Side-chain swaps in a minibinder against a DUF488 protein

The target is a bacterial DUF488 domain-containing protein: MIKAKRIYDEPEKKDGFRILVDRLWPRGLSKDRAQLDLWLREAAPSDALRKWFGHDPARWDEFKRRYFKELEDKTEAVESIVTKASQGSVTLLYGAKDVYYNNAVALRGFVEQRAENQYMEERGESHDAHRTFNDRAQTHRAHGRRVERRDARHTKKG

The starting design is an 85-residue minibinder: DSNGLKASLLVITRRLIKEAIANESDGARRREIRKIRLELLDAIQAKDFDRAERLAEERLRENSGQPQAAAFLEEFLEKMRELMA

All structures here are modeled, and the effects on binding are estimates that no experiment has tested.

Q: Does G4S, in the binder's first helix, enhance predicted affinity over the starting design?

A: Yes, it does. Glycine only grazes target E112, whereas serine rests against target M1 and hydrogen-bonds to the backbone of I2, which probably helps anchor this end of the helix. The variant becomes the baseline, the best design so far, on which further swaps are made.

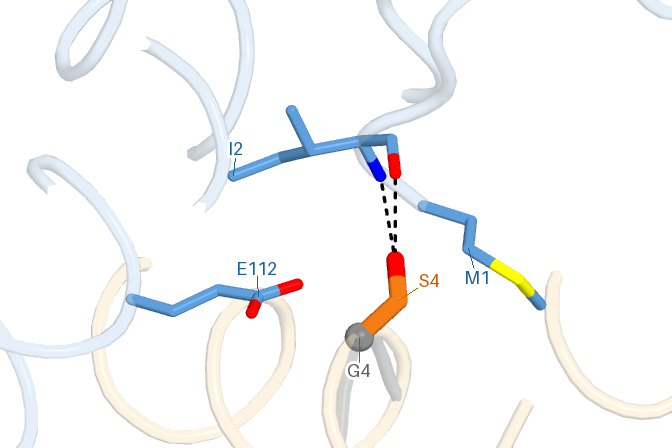
G4S near target M1, I2 and E112, with the old residue in gray, the new one in orange and target residues in blue. Each close-up shows one of several predicted models, with close polar atoms joined by dashes; the description keeps to bonds found in a majority of the models.

Q: Is the R14N variant, changed farther along that helix, predicted to bind more strongly?

A: No, it is predicted to bind far more weakly than the baseline. Arginine lies against target Q118, hydrogen-bonds to it and forms a salt bridge with E122. The variant has no reliable placement on the target, but asparagine may be too short and polar to replace those contacts. R14 stays.

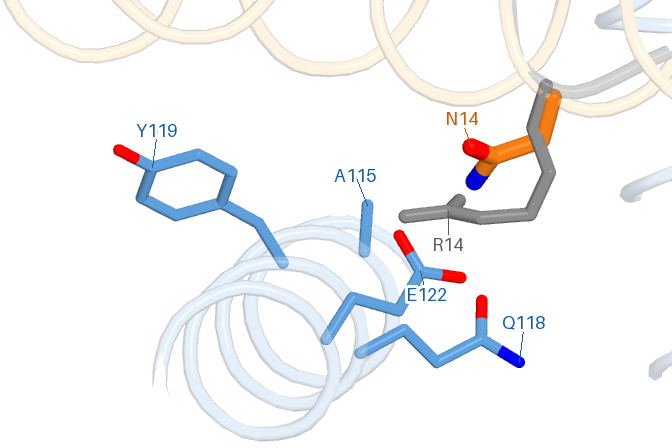
R14N overlaid on the baseline pose, beside target A115, Q118, Y119 and E122.

Q: What consequence does R37M, in the binder's second helix, have for binding?

A: Predicted binding becomes far weaker, and the swap is dropped. Arginine forms a salt bridge with target E122, which uncharged methionine cannot do. That pairing seems to matter in this baseline, although the variant's position is too uncertain to show what methionine does instead.

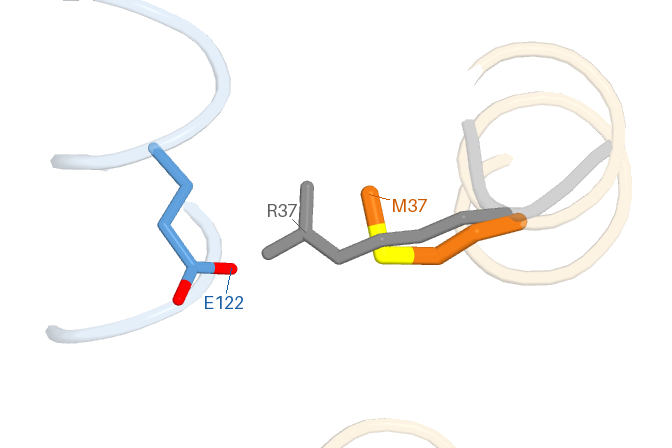
R37M overlaid on the baseline pose, beside target E122.

Q: Does the first-helix swap I12Q enhance computed affinity over the baseline?

A: No, it greatly diminishes it, so I12 remains. Isoleucine sits against target S86, near the end of a target helix. No dependable complex emerges with glutamine, which suggests that a flexible, polar side chain is a poor substitute for compact hydrophobic packing here.

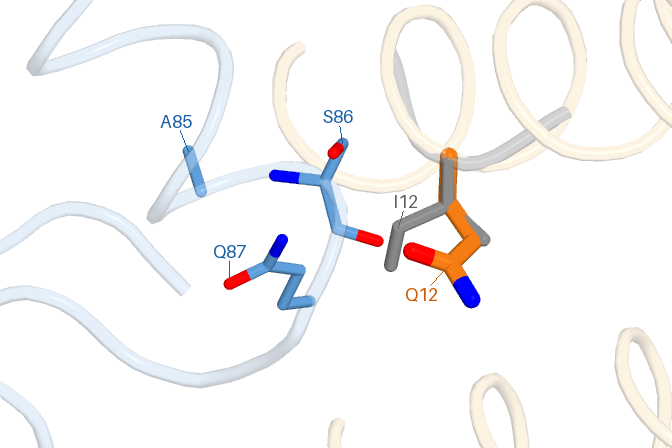
I12Q overlaid on the baseline pose, near target A85, S86 and Q87.

Q: Is the R14K variant expected to bind the target more strongly?

A: No, it is expected to bind much more weakly, and the baseline stands. Lysine keeps the positive charge but lacks the broad guanidinium group that arginine offers to target Q118 and E122. How the variant docks is unresolved, but charge alone appears insufficient at this position.

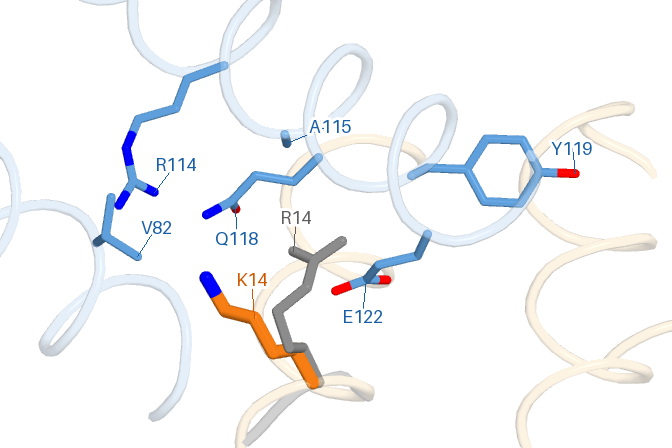
R14K overlaid on the baseline pose, with target residues including R114, Q118, Y119 and E122.

Q: What happens to binding when D42W in the second helix is combined with L83Y in the fourth?

A: Modeled binding becomes far weaker, and neither swap is kept. Binder D42 hydrogen-bonds to target Y119 and lies against R123 in a salt bridge, while binder L83 touches target M1. Tryptophan removes the charge, and both swaps add bulky rings. The variant cannot be placed reliably, and either swap or both could be responsible.

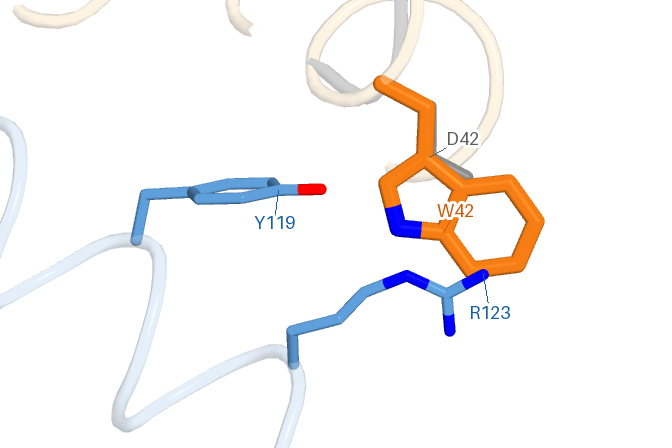
D42W overlaid on the baseline pose, beside target Y119 and R123.

Q: Does A7Y, in the first helix, show enhanced affinity over the baseline?

A: No, predicted affinity is diminished, and A7 stays. Alanine's methyl group fits against target E112. A tyrosine ring may need more room than this spot offers, though the variant's docking is too uncertain to confirm crowding.

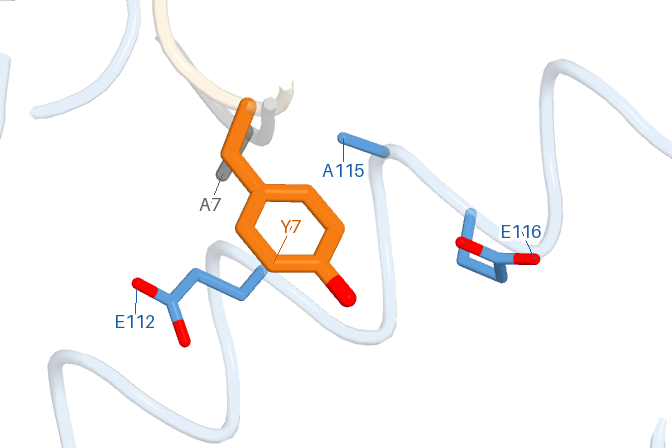
A7Y with target E112, A115 and E116.

Q: Is the R14S variant predicted to bind more strongly than the baseline?

A: No, the prediction is for far weaker binding, and the swap is discarded. Serine has neither arginine's reach toward target Q118 nor its charge for E122. It probably offers too little surface to compensate, and no trustworthy bound arrangement emerges.

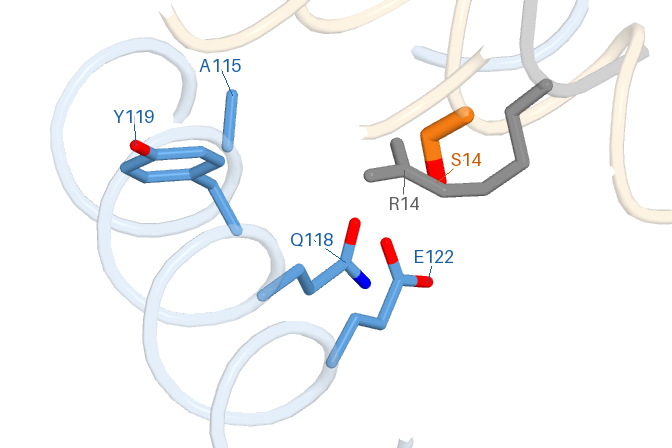
R14S with target A115, Q118, Y119 and E122.

Q: What consequence does R14I have for binding?

A: Predicted binding becomes stronger, and R14I joins the baseline. Isoleucine gives up arginine's hydrogen bond and salt bridge but nestles against both target Q118 and E122. Elsewhere, binder L10 gains contact with target Y119, binder V11 meets target A115, and binder R37 hydrogen-bonds to target S126. A branched hydrocarbon may cover the carbon-rich stems of Q118 and E122 better than asparagine, lysine or serine can, making the charge dispensable.

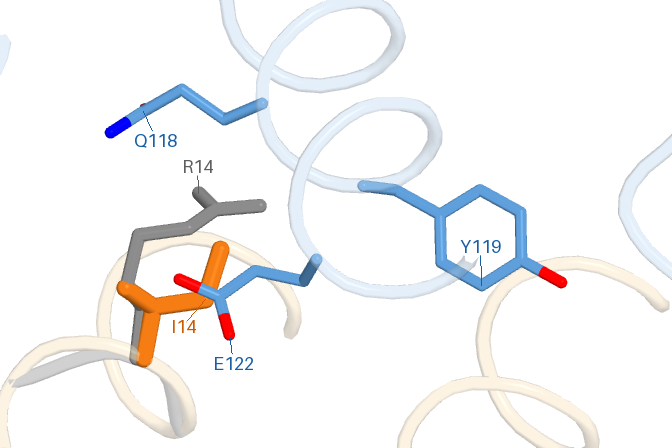
R14I with target Q118, Y119 and E122.

Q: Does the first-helix swap V11T enhance modeled affinity?

A: No, it sharply diminishes it, and the baseline is retained. Valine touches target V82, A85, S86 and A115, but threonine keeps only A85, and binder L5 also loses contact with target M1. The two side chains are similar in shape, so the likely cost is placing a hydroxyl against a mostly nonpolar patch.

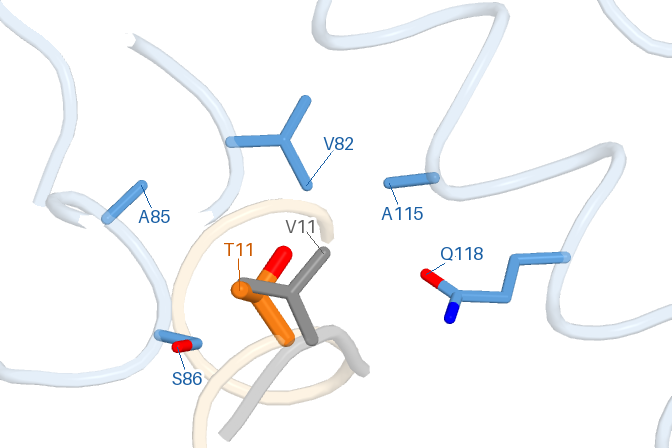
V11T with target V82, A85, S86, A115 and Q118.

Q: Is the V11F variant predicted to bind the target more strongly?

A: Yes, it is predicted to bind far more strongly and becomes the baseline. Phenylalanine keeps valine's partners and also reaches target I2, V111, R114 and Q118. The ring appears to fill a largely hydrophobic hollow between target helices that valine only partly occupies. The gain comes even though binder S8 loses its hydrogen bonds to the backbone of target M1 and I2.

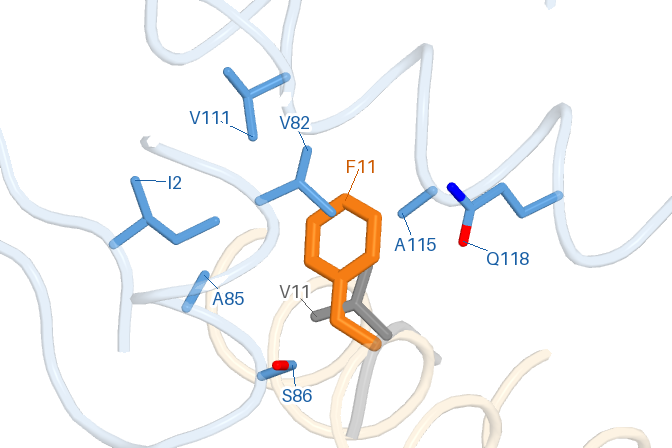
V11F with target I2, V82, A85, S86, V111, A115 and Q118.

Q: What do I17G in the first helix and R37M in the second do to binding together?

A: Computed binding becomes stronger, and both swaps are carried forward. Binder position 17 makes no lasting target contact before or after. Methionine lies against target E122, replacing arginine's salt bridge to it and giving up the hydrogen bond to S126. Meanwhile, binder K18 and R34 form salt bridges with target E122, and R34 also hydrogen-bonds to its backbone.

These substitute partners may explain why R37M is tolerated now, after faring so poorly alone. However, the baseline has since acquired R14I and V11F, so the difference cannot be assigned to I17G, and neither swap earns the credit separately.

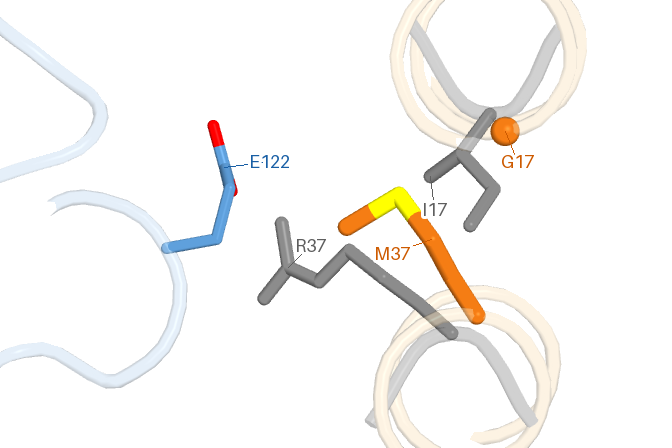
R37M and I17G, shown with target E122.

Q: Does K18R, in the first helix, show enhanced affinity over the baseline?

A: No, predicted affinity is comparable, and K18 stays. Lysine and arginine each form a salt bridge with target E122, so either long, positive side chain seems to serve here.

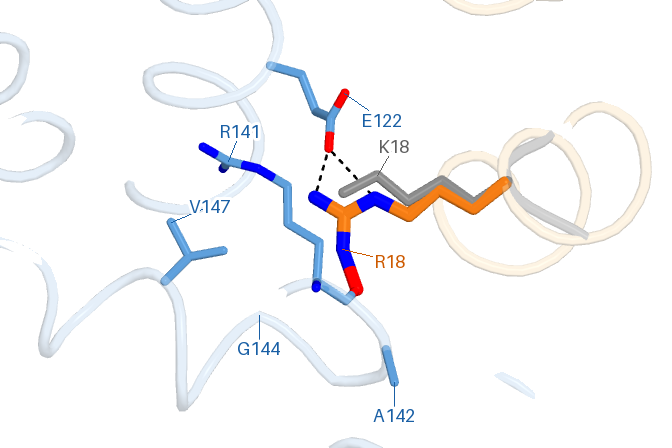
K18R with target E122, R141, A142, G144 and V147.

Q: Is the second-helix variant Q45N expected to bind more strongly?

A: No, its predicted binding is about the same, and Q45 is retained. Glutamine hydrogen-bonds to target E116 and leans on Y119. The shorter asparagine keeps only the Y119 contact, suggesting that the hydrogen bond adds little.

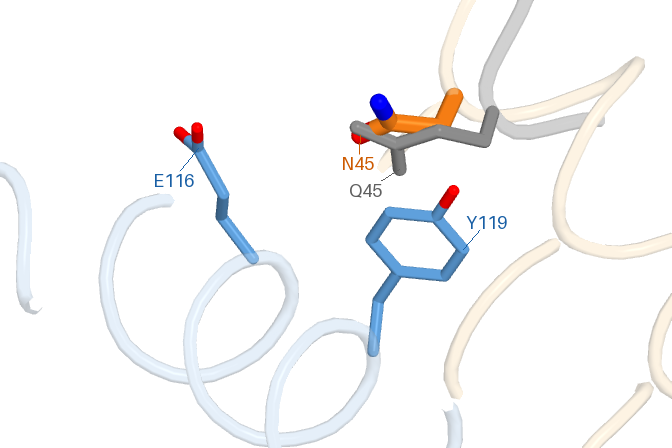
Q45N with target E116 and Y119.

Q: What consequence does D1L, in the loop at the binder's N-terminus, have for binding?

A: Modeled binding is essentially unchanged, and the swap is not adopted. Aspartate only brushes target M1, while leucine settles against it. The backbone of binder S4 gains a hydrogen bond to target E112, and binder S8 regains those to the backbone of target M1 and I2. The contacts do not explain why these additions bring no benefit.

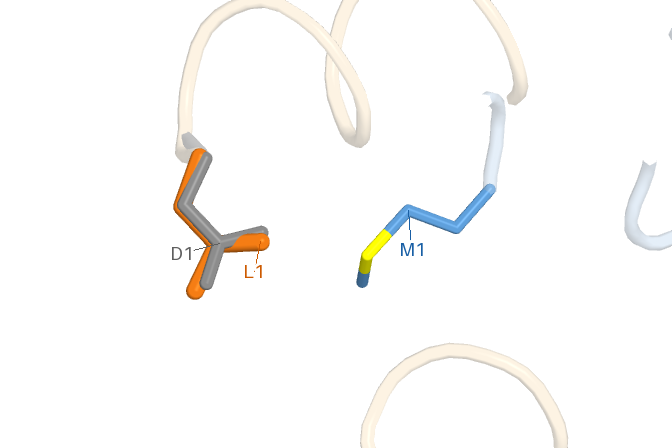
D1L with target M1.

Q: Do the first-helix swaps S4I and S8F together enhance computed affinity?

A: No, they greatly diminish it, and both serines stay. Binder I4 trades serine's hydrogen bond to the target I2 backbone for contact with M1, I2, R108 and E112. Binder S8 only skims target M1, I2 and A85, whereas phenylalanine presses against I2, V82, A85 and V111.

At the same time, binder F11 loses target A85 and S86, and binder R15 loses its hydrogen bond to the target S86 backbone. The new ring may compete with F11 for the same hollow, although this trial does not separate the two swaps.

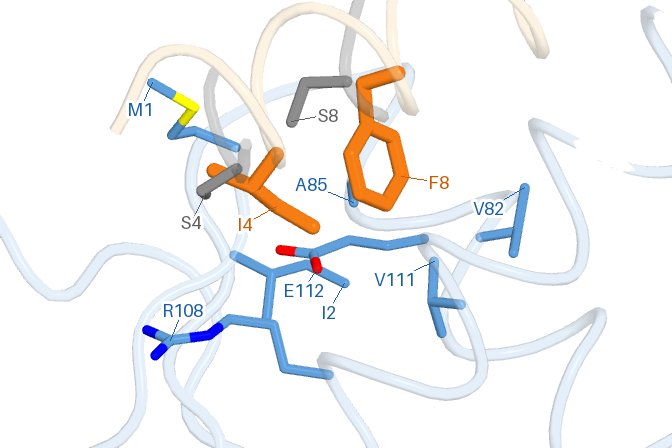
S8F and S4I with target M1, I2, V82, A85, R108, V111 and E112.

Q: Is the variant with N3T in the first helix and Q45A in the second predicted to bind more strongly?

A: No, it appears comparable, and the baseline stands. Threonine rests on target E112, which asparagine hardly reaches. Alanine loses glutamine's hydrogen bond to target E116 but still touches Y119, and binder S8 gains a hydrogen bond to the target M1 backbone. As with Q45N, the E116 bond looks dispensable, though here the swaps could offset each other.

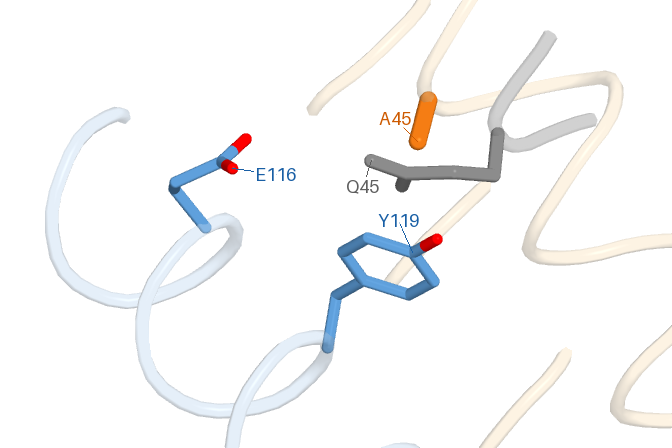
Q45A with target E116 and Y119.

Q: Which design comes out best overall?

A: The design carrying G4S, V11F, R14I, I17G and R37M does. It is predicted to bind far more strongly than the start, and its interface is modeled with confidence.

Its sequence is: DSNSLKASLLFITIRLGKEAIANESDGARRREIRKIMLELLDAIQAKDFDRAERLAEERLRENSGQPQAAAFLEEFLEKMRELMA

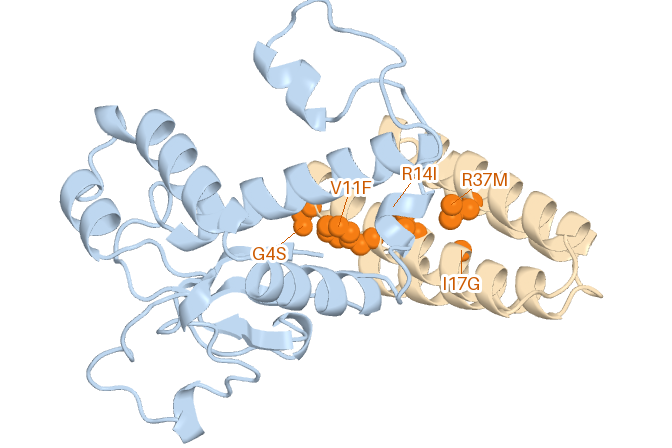
The whole final complex, with the target in pale blue, the binder in pale orange and side chains that differ from the start as orange spheres.

Q: What does this target want from a binder?

A: The predictions favor a well-fitted hydrophobic face on the binder's first helix. Its center is an aromatic ring at position 11, lodged among target V82, A85, V111 and A115. Around it, binder I14 covers target Q118 and E122, binder I12 meets target S86, and a small alanine at position 7 fits against target E112. Serine at position 4 supplies a hydrogen bond to the target I2 backbone.

Beside that face, the favored design pairs opposite charges. Binder K18 and R34 engage target E122, with binder M37 packed alongside, while binder D42 pairs with target R123 and hydrogen-bonds to Y119. Binder positions 1, 3 and 45 seem tolerant of the swaps tried, and position 18 accepts lysine or arginine.

The predictions disfavor polar replacements at binder positions 11 and 12, asparagine, serine or lysine at 14, and tyrosine at 7. They also disfavor the bulky pairs S4I with S8F and D42W with L83Y. Removing the charge at position 37 fares well only in a design where other positive residues take up new salt bridges to target E122. Extra contacts alone do not assure better predicted binding, especially when they come at the expense of those around binder F11.